# Tuning a nanobody against an IS110 family transposase

A methionine sits on one helix of this bacterial IS110 family transposase, in a greasy patch shared with an isoleucine and several leucines. Close by runs a strand with aspartates at one end and valines along its length. This was the site for a 124-residue nanobody, mutated in successive trials by a script. All structures and binding changes here are computational predictions, not laboratory observations.

Target: MKFYIKQHKYYCSIDLHTRSMYVCILDSKSQVKFHKNIKTSPDALMKAIKPYLDDLVVAHVLPALGSRFL

Starting nanobody: QVQLQESGGGLVQAGDSLRLSCAASGRTSSIGSMGWFRQAPGKEREFVAGILWSLGLSHYADFVKGRFTISRDNVKNTVYLQMNSLKPEDTAVYYCAAARESAFSRRPEKFDYWGQGTQVTVSS

Predicted starting complex, target first:
């Protein structure tokens, strides 16, 4: 990934919609660790990312809901 | 640049509560995440809690075990650490940190800005 200021262990991208979100997690070698459409909720997201919390960038996505997810 | 100012530390008894505050100023729109670290004498700085700025999601070090809660006030650009059921082993200088990236990280080197620290002392 060439857009990030620092190298991180995991990178999460979220395509956020009202009822569902596509969550993709890559490692630093661009290997897919998670790629799934899940329910739009804080609990579902935290469950999905829990194994990666040591060092995870979360690049949120659609502006309509990103800043107001919680 | 971003400036971070902690407050709320002090001397308390075991079992007491304290609330730490960290006010951010300057280019605060550049903040993607914030967190709290602590450092006891002779030890390395260790992660306590973190929060993603826009999503409001938080995570904690295992030793917290539900005793501490991180939160933020969007209007004041301030992050809080509510510390309950304090123990002597919680004695440390507590540092506020911020990163430009929206990231959950337990690693101090991933944070771009640091406060000066506030002392918390818990007597038995």
């Amino acid at each position: 990934m060439k857009f990030y200021i620092k190298q991180h262990k995991y990178y999460c991208s979220i395509d956020l919609h009202t009822r569902s979100m596509y969550v993709c997690i890559l490692d630093s070698k661009s290997q897919v660790k998670f790629h799934k459409n899940i329910k739009t909720s804080p609990d579902a997201l935290m469950k999905a990312i829990k194994p990666y919390l040591d060092d995870l960038v979360v690049a949120h996505v659609l502006p309509a809901l990103g800043s107001r997810f919680l | 640049q971003v400036q971070l100012q902690e407050s709320g530390g002090g001397l308390v008894q075991a079992g007491d509560s304290l609330r730490l505050s960290c006010a951010a100023s300057g280019r605060t729109s550049s903040i993607g995440s914030m967190g709290w670290f602590r450092q006891a004498p002779g030890k390395e700085r260790e992660f306590v809690a973190g929060i993603l700025w826009s999503l409001g999601l938080s995570h904690y070090a295992d030793f917290v075990k539900g005793r501490f809660t991180i939160s933020r006030d969007n209007v004041k650009n301030t992050v809080y650490l509510q510390m309950n059921s304090l123990k002597p082993e919680d004695t440390a200088v507590y540092y506020c940190a911020a990163a430009r990236e929206s990231a959950f990280s337990r690693r101090p080197e991933k944070f771009d800005y640091w406060g000066q620290g506030t002392q918390v002392t818990v007597s038995s």

Residues are numbered sequentially along each chain, without an antibody numbering scheme. Every mutation is in the nanobody, whose CDR2 and CDR3 loops formed the starting interface.

## Trial 1: S54D and F104Q

Ser54 in CDR2 grazed the target's His60. Phe104 in CDR3 lay against the target's Met46, Ile49 and Leu53, with a backbone hydrogen bond to Leu56.

The variant was predicted to bind more weakly than the starting design and was dropped. Gln104 kept the backbone bond but lost Met46 and Ile49, while Asp54 only brushed the target's Arg68. A polar amide probably suited the greasy patch poorly, though neither mutation was tested alone.

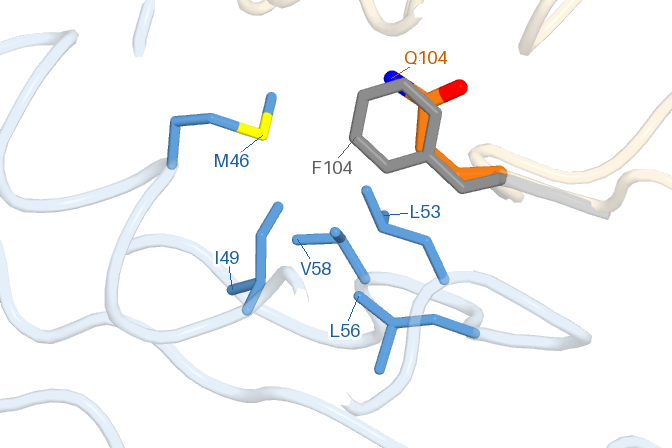
F104Q beside the target's Met46, Ile49 and Leu53, with the old side chain gray, the new one orange and target residues blue. Throughout, dashed lines are the polar contacts of just the one model drawn; some don't hold up in repeat predictions, and the text doesn't count them.

## Trial 2: L55Y, F104M and R107N

In the starting design, Leu55 rested on the target's Phe69, Phe104 occupied the greasy patch, and Arg107 formed a salt bridge with the target's Asp54.

Predicted binding suffered, and the mutations were discarded. The complex could not be modelled reliably, so no new contacts could be read. Giving up an aromatic ring and a charge pair together may have been too much.

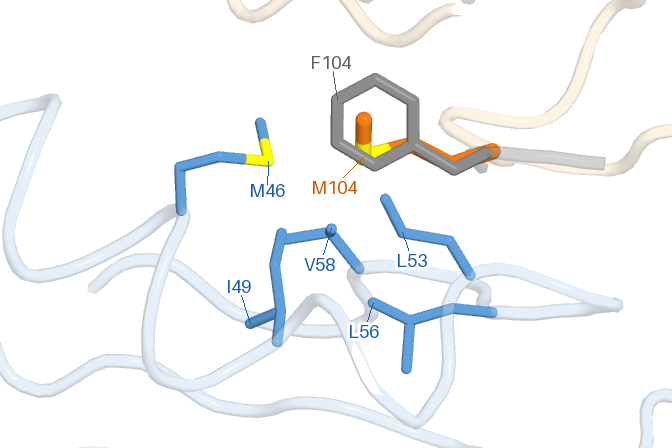
F104M with the target's Met46, Ile49, Leu53, Leu56 and Val58.

## Trial 3: S102R

Ser102 in CDR3 hydrogen-bonded to the backbone of the target's Val58 through both its main chain and its side chain.

Computed affinity rose, making this the best design so far. Arg102 preserved that bonding and also lay against Val58, although CDR2 lost contact with the target's Val58 and Leu45. Arginine's long hydrocarbon stem can cover a valine while its tip donates hydrogen bonds, which may explain the gain.

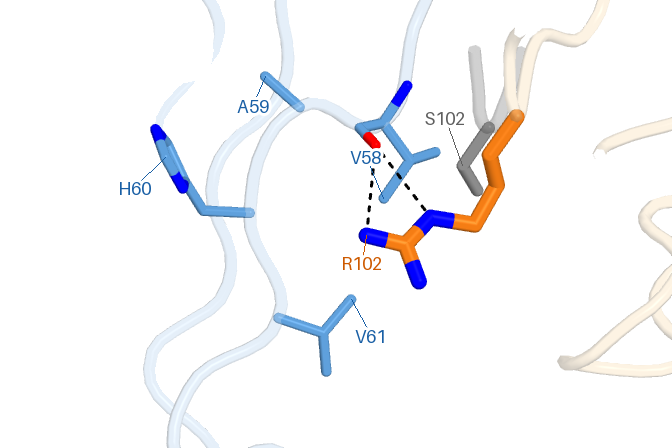
S102R next to the target's Val58, Ala59, His60 and Val61.

## Trial 4: L55M, A99Y and E101R

Leu55 now touched the target's Ser67, and Ala99 had no lasting partner. Glu101 made a salt bridge with the target's Lys6 and a hydrogen bond to His8.

The modelled complex appeared more stable, and all three mutations were carried forward. Met55 reached the target's Leu70 as well as Ser67. Tyr99 settled against the target's Lys6 and His8, hydrogen-bonding to the latter, while Arg101 lay against Val57. Tyrosine seemed to take over the glutamate's partners, but the credit cannot be divided.

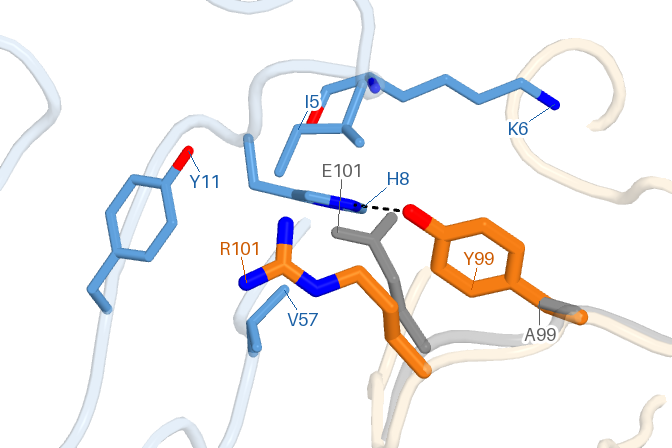
E101R and A99Y near the target's Lys6, His8 and Val57.

## Trial 5: L57Y, H59W and K110G

In CDR2, Leu57 contacted the target's Pro42 and Met46, and His59 skimmed Leu53. Lys110 in CDR3 had a salt bridge to the target's Asp55, a hydrogen bond to the Gln7 backbone and contact with His8.

This variant was expected to bind far less strongly than the best design so far and was set aside. Tyr57 added the target's Leu45 and Leu70, but Trp59 remained marginal and Gly110 lost the lysine's interactions. That loss, or glycine's flexibility, plausibly outweighed the extra packing.

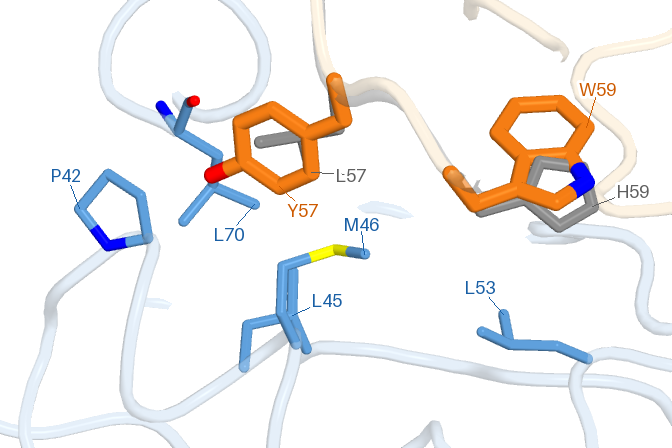
L57Y and H59W with the target's Pro42, Leu45, Met46, Leu53 and Leu70.

## Trial 6: R102A

Arg102 held the backbone of the target's Val58 with main-chain and side-chain hydrogen bonds.

The alanine variant was predicted to bind more weakly, so arginine stayed. Only the main-chain bond survived, and the nanobody's Met55 slipped off the target's Ser67. The side chain's own hydrogen bond therefore seemed to matter.

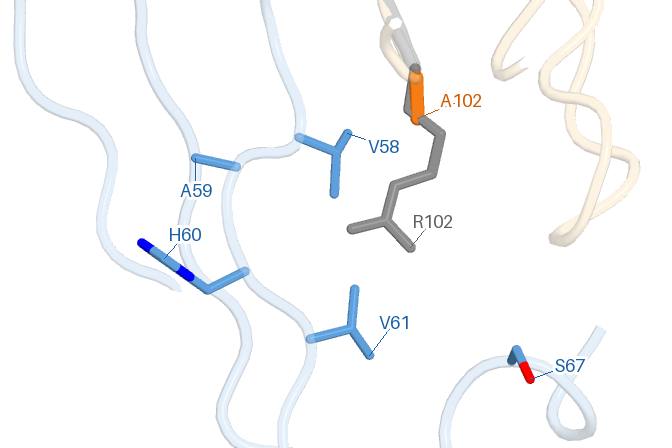
R102A beside the target's Val58, His60, Val61 and Ser67.

## Trial 7: R101S

Arg101 leaned on the target's Val57.

Binding suffered in the prediction, and serine was not kept. It made only glancing contact with the target's Tyr4 and Val57, probably being too short to cover the valine.

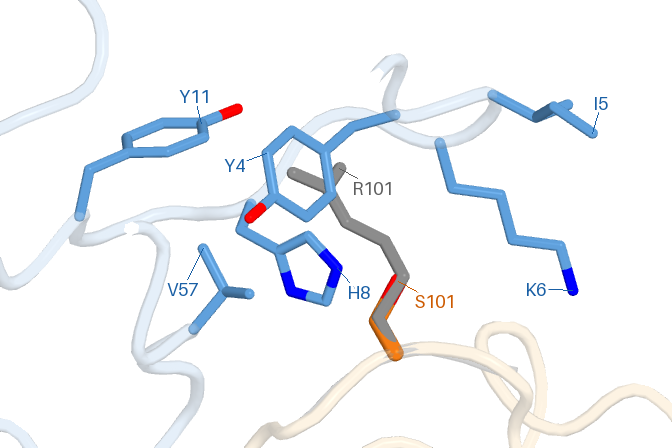
R101S among the target's Tyr4, Lys6, His8 and Val57.

## Trial 8: R101W

The same arginine, lying against the target's Val57, was exchanged for tryptophan.

Predicted affinity fell, and Arg101 remained. Despite its size, Trp101 merely brushed the target's Tyr4, Ile5 and Val57. Bulk alone was apparently no substitute for arginine's shape or charge.

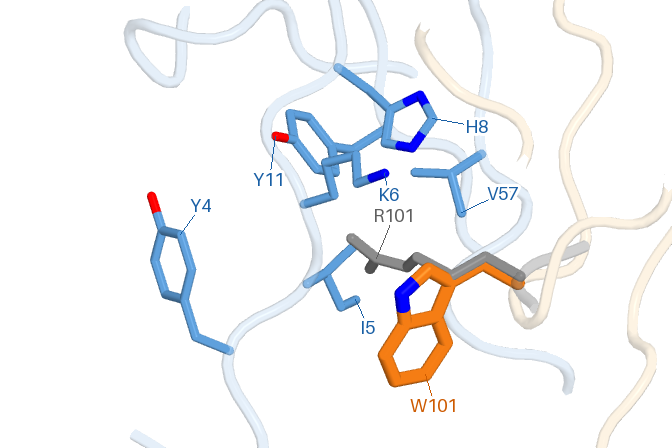
R101W among the target's Tyr4, Ile5, His8 and Val57.

## Trial 9: S58Y, R102E and S105D

Ser58 in CDR2 grazed the target's Met46, Arg102 bonded to its Val58, and Ser105 hydrogen-bonded to its Asp55.

The computed complex appeared far less stable, and the variant was dropped. No trustworthy binding arrangement emerged. Asp105 would have put negative charge beside the target's Asp55, and glutamate cannot donate hydrogen bonds as Arg102 did, so either could have contributed.

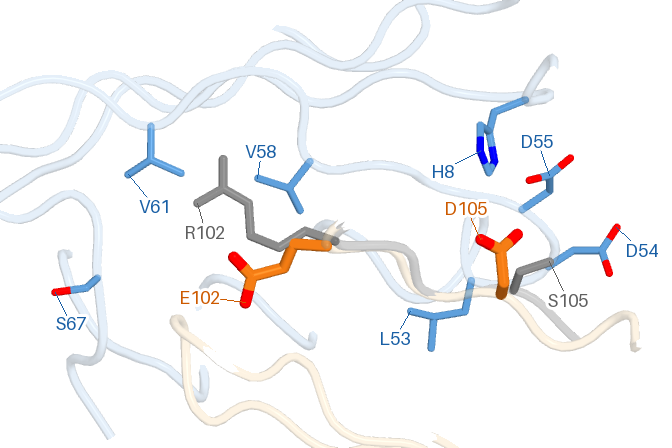
R102E and S105D with the target's Asp54, Asp55 and Val58.

## Trial 10: L57F, R101M and F111W

Leu57 touched the target's Pro42 and Met46, Arg101 covered its Val57, and Phe111 lay at the fringe of its Lys6.

The variant was predicted to bind less strongly and went no further. Phe57 added the target's Leu45 and Leu70, but the nanobody's Phe104 lost Met46. Met101 scarcely reached the target's Val57, and Trp111 stayed peripheral. The larger ring at 57 may have gained contacts at Phe104's expense, though the mutations were not separated.

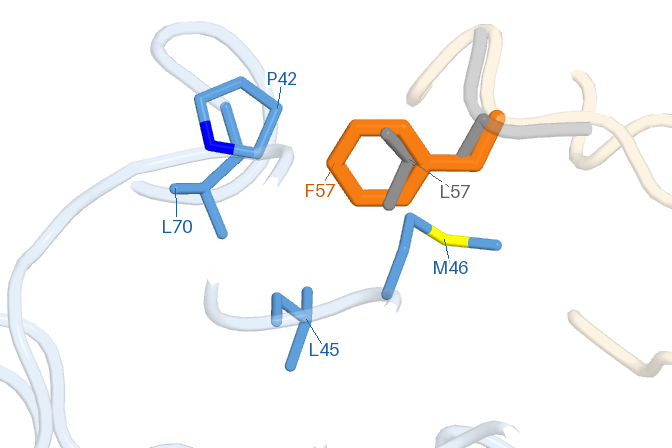
L57F against the target's Pro42, Leu45, Met46 and Leu70.

## Trial 11: S54E and S105M

Ser54 lightly touched the target's Ser67, and Ser105 hydrogen-bonded to its Asp55.

Stronger binding was predicted, and this became the best design so far. Met105 traded the hydrogen bond for packing against Asp55, while Glu54 hovered near the target's Ser67 and Arg68. The nanobody's Phe104 gained the target's Leu56 and Val58, Arg106 gained Leu53, and Arg107 lost its salt bridge to Asp54. A snugger CDR3 or a loose attraction between Glu54 and Arg68 could have helped.

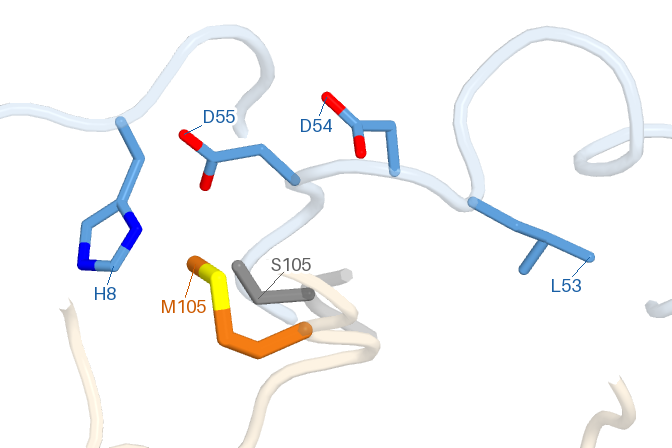
S105M beside the target's His8, Leu53, Asp54 and Asp55.

## Trial 12: S58A and A103V

Ser58 was just within reach of the target's Met46, and Ala103 sat against its Val57.

Modelled binding worsened, and the pair was discarded. Ala58 remained marginal, while Val103 touched the target's Asp55, Leu56 and Val57. However, the nanobody's Arg106 lost its backbone pairing with the target's Asp54, and Lys110 lost its bond to Gln7. The branched valine may have nudged the loop out of position.

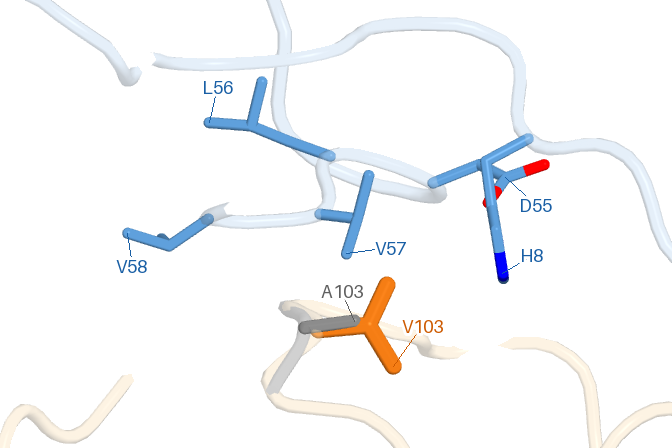
A103V along the target's Asp55, Leu56, Val57 and Val58.

## Trial 13: Y99N and F104D

Tyr99 engaged the target's Lys6 and His8, while Phe104 nestled among its Met46, Ile49, Leu53, Leu56 and Val58.

Computed affinity fell sharply, and neither mutation was kept. The nanobody could not be placed with confidence. Burying a charged aspartate among hydrocarbons is costly and was a likely cause, alongside the loss of the tyrosine ring.

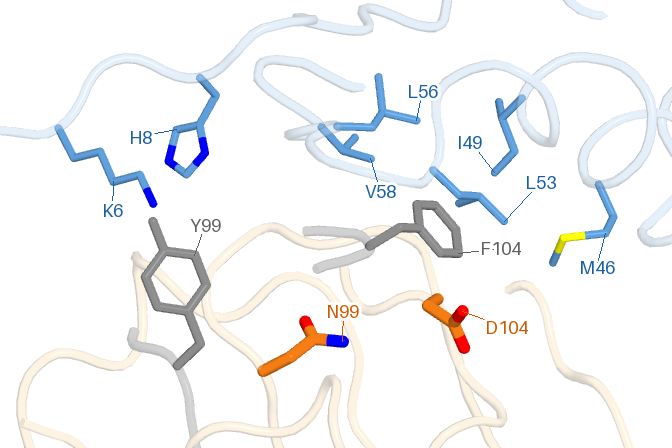
F104D and Y99N with the target's Lys6, His8, Met46, Ile49 and Leu53.

## Trial 14: R102S and R107K

Arg102 covered and hydrogen-bonded to the target's Val58. Arg107 touched the target's Asp54 and now formed a salt bridge with Asp55.

The modelled complex appeared less stable, so both arginines stayed. Ser102 kept only the main-chain bond, and Lys107 found no steady partner, although Lys110 paired with the target's Asp55. The result agreed with the earlier preference for arginine at 102 and hinted that charge alone was not enough at 107.

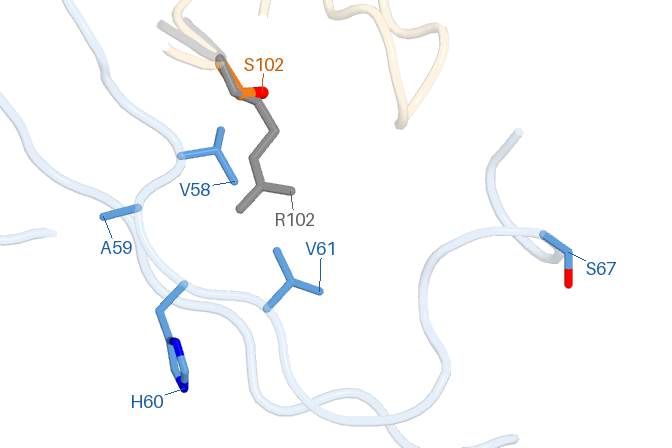
R102S next to the target's Val58, Ala59, His60 and Val61.

## Trial 15: Y99W, F104W and R106F

Tyr99 lay against the target's Lys6 and His8, and Phe104 filled the greasy patch. Arg106 touched the target's Leu53 and paired backbones with its Asp54.

Much weaker binding was predicted, and the variant was set aside. With no dependable model of the complex, contacts could not explain why. The larger rings may have crowded an already close fit.

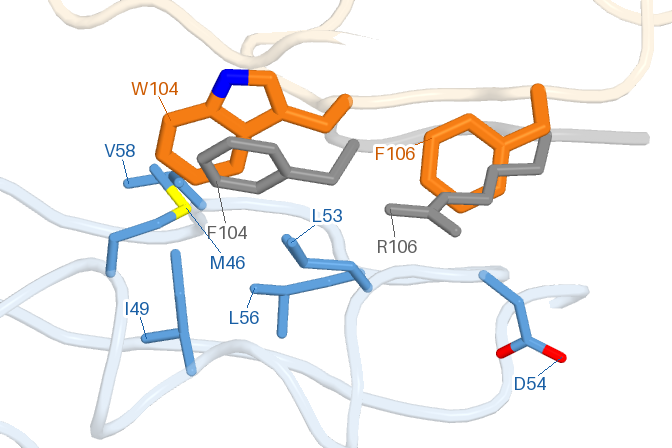
F104W and R106F with the target's Met46, Ile49, Leu53 and Asp54.

## Trial 16: S58A

Ser58, at the edge of the target's Met46, was this time changed alone.

Predicted binding was about level with the best design so far, which stayed in place. Ala58 made the same faint contact, suggesting that the hydroxyl mattered little and that A103V was behind the decline in trial 12.

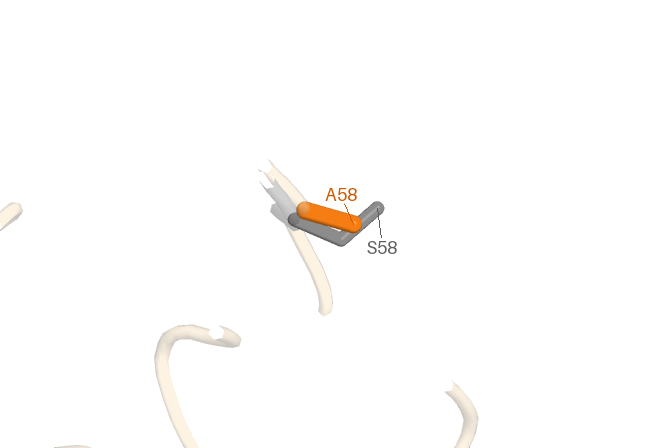
S58A, with no target residue close enough to be drawn.

## The final design

The best design overall came from trial 11 and carried S54E, L55M, A99Y, E101R, S102R and S105M. Its interface was modelled with confidence, and it was predicted to bind far better than the start.

Final nanobody: QVQLQESGGGLVQAGDSLRLSCAASGRTSSIGSMGWFRQAPGKEREFVAGILWEMGLSHYADFVKGRFTISRDNVKNTVYLQMNSLKPEDTAVYYCAAYRRRAFMRRPEKFDYWGQGTQVTVSS

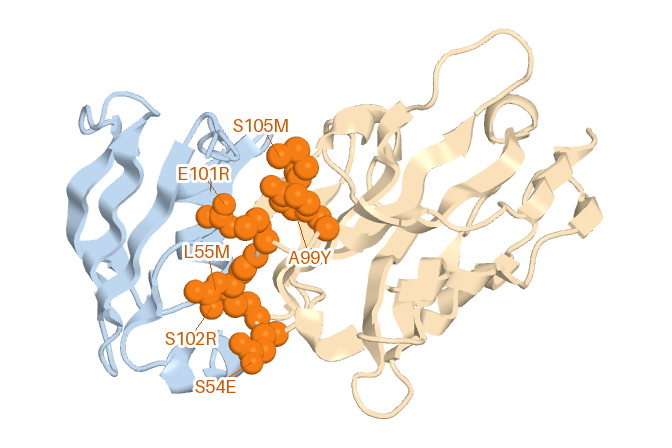
The final complex, with the target pale blue, the nanobody pale orange and side chains that differ from the start shown as orange spheres.

## What this target wants

The predictions favor a CDR3 that pairs its backbone with the target's Asp54, Leu56 and Val58 and sets Phe104 into the patch around Met46, Ile49 and Leu53. Every variant replacing that phenylalanine fared worse, though always with other mutations present.

The best-isolated preferences are for arginine at nanobody positions 101 and 102, lying along the target's Val57 and Val58, with position 103 kept small. The favored design also places Tyr99 against the target's His8, and Met105 and Arg107 against its Asp55, with Lys110 bonding to its Gln7 and Asp112 pairing with its Lys6. In CDR2, Met55 and Leu57 supply moderately sized hydrophobic side chains, while position 58 accepts serine or alanine.

The predictions argue against polar groups in the greasy patch, negative charge beside the target's aspartates, glycine at nanobody position 110, and extra bulk that wins contacts while disturbing CDR3.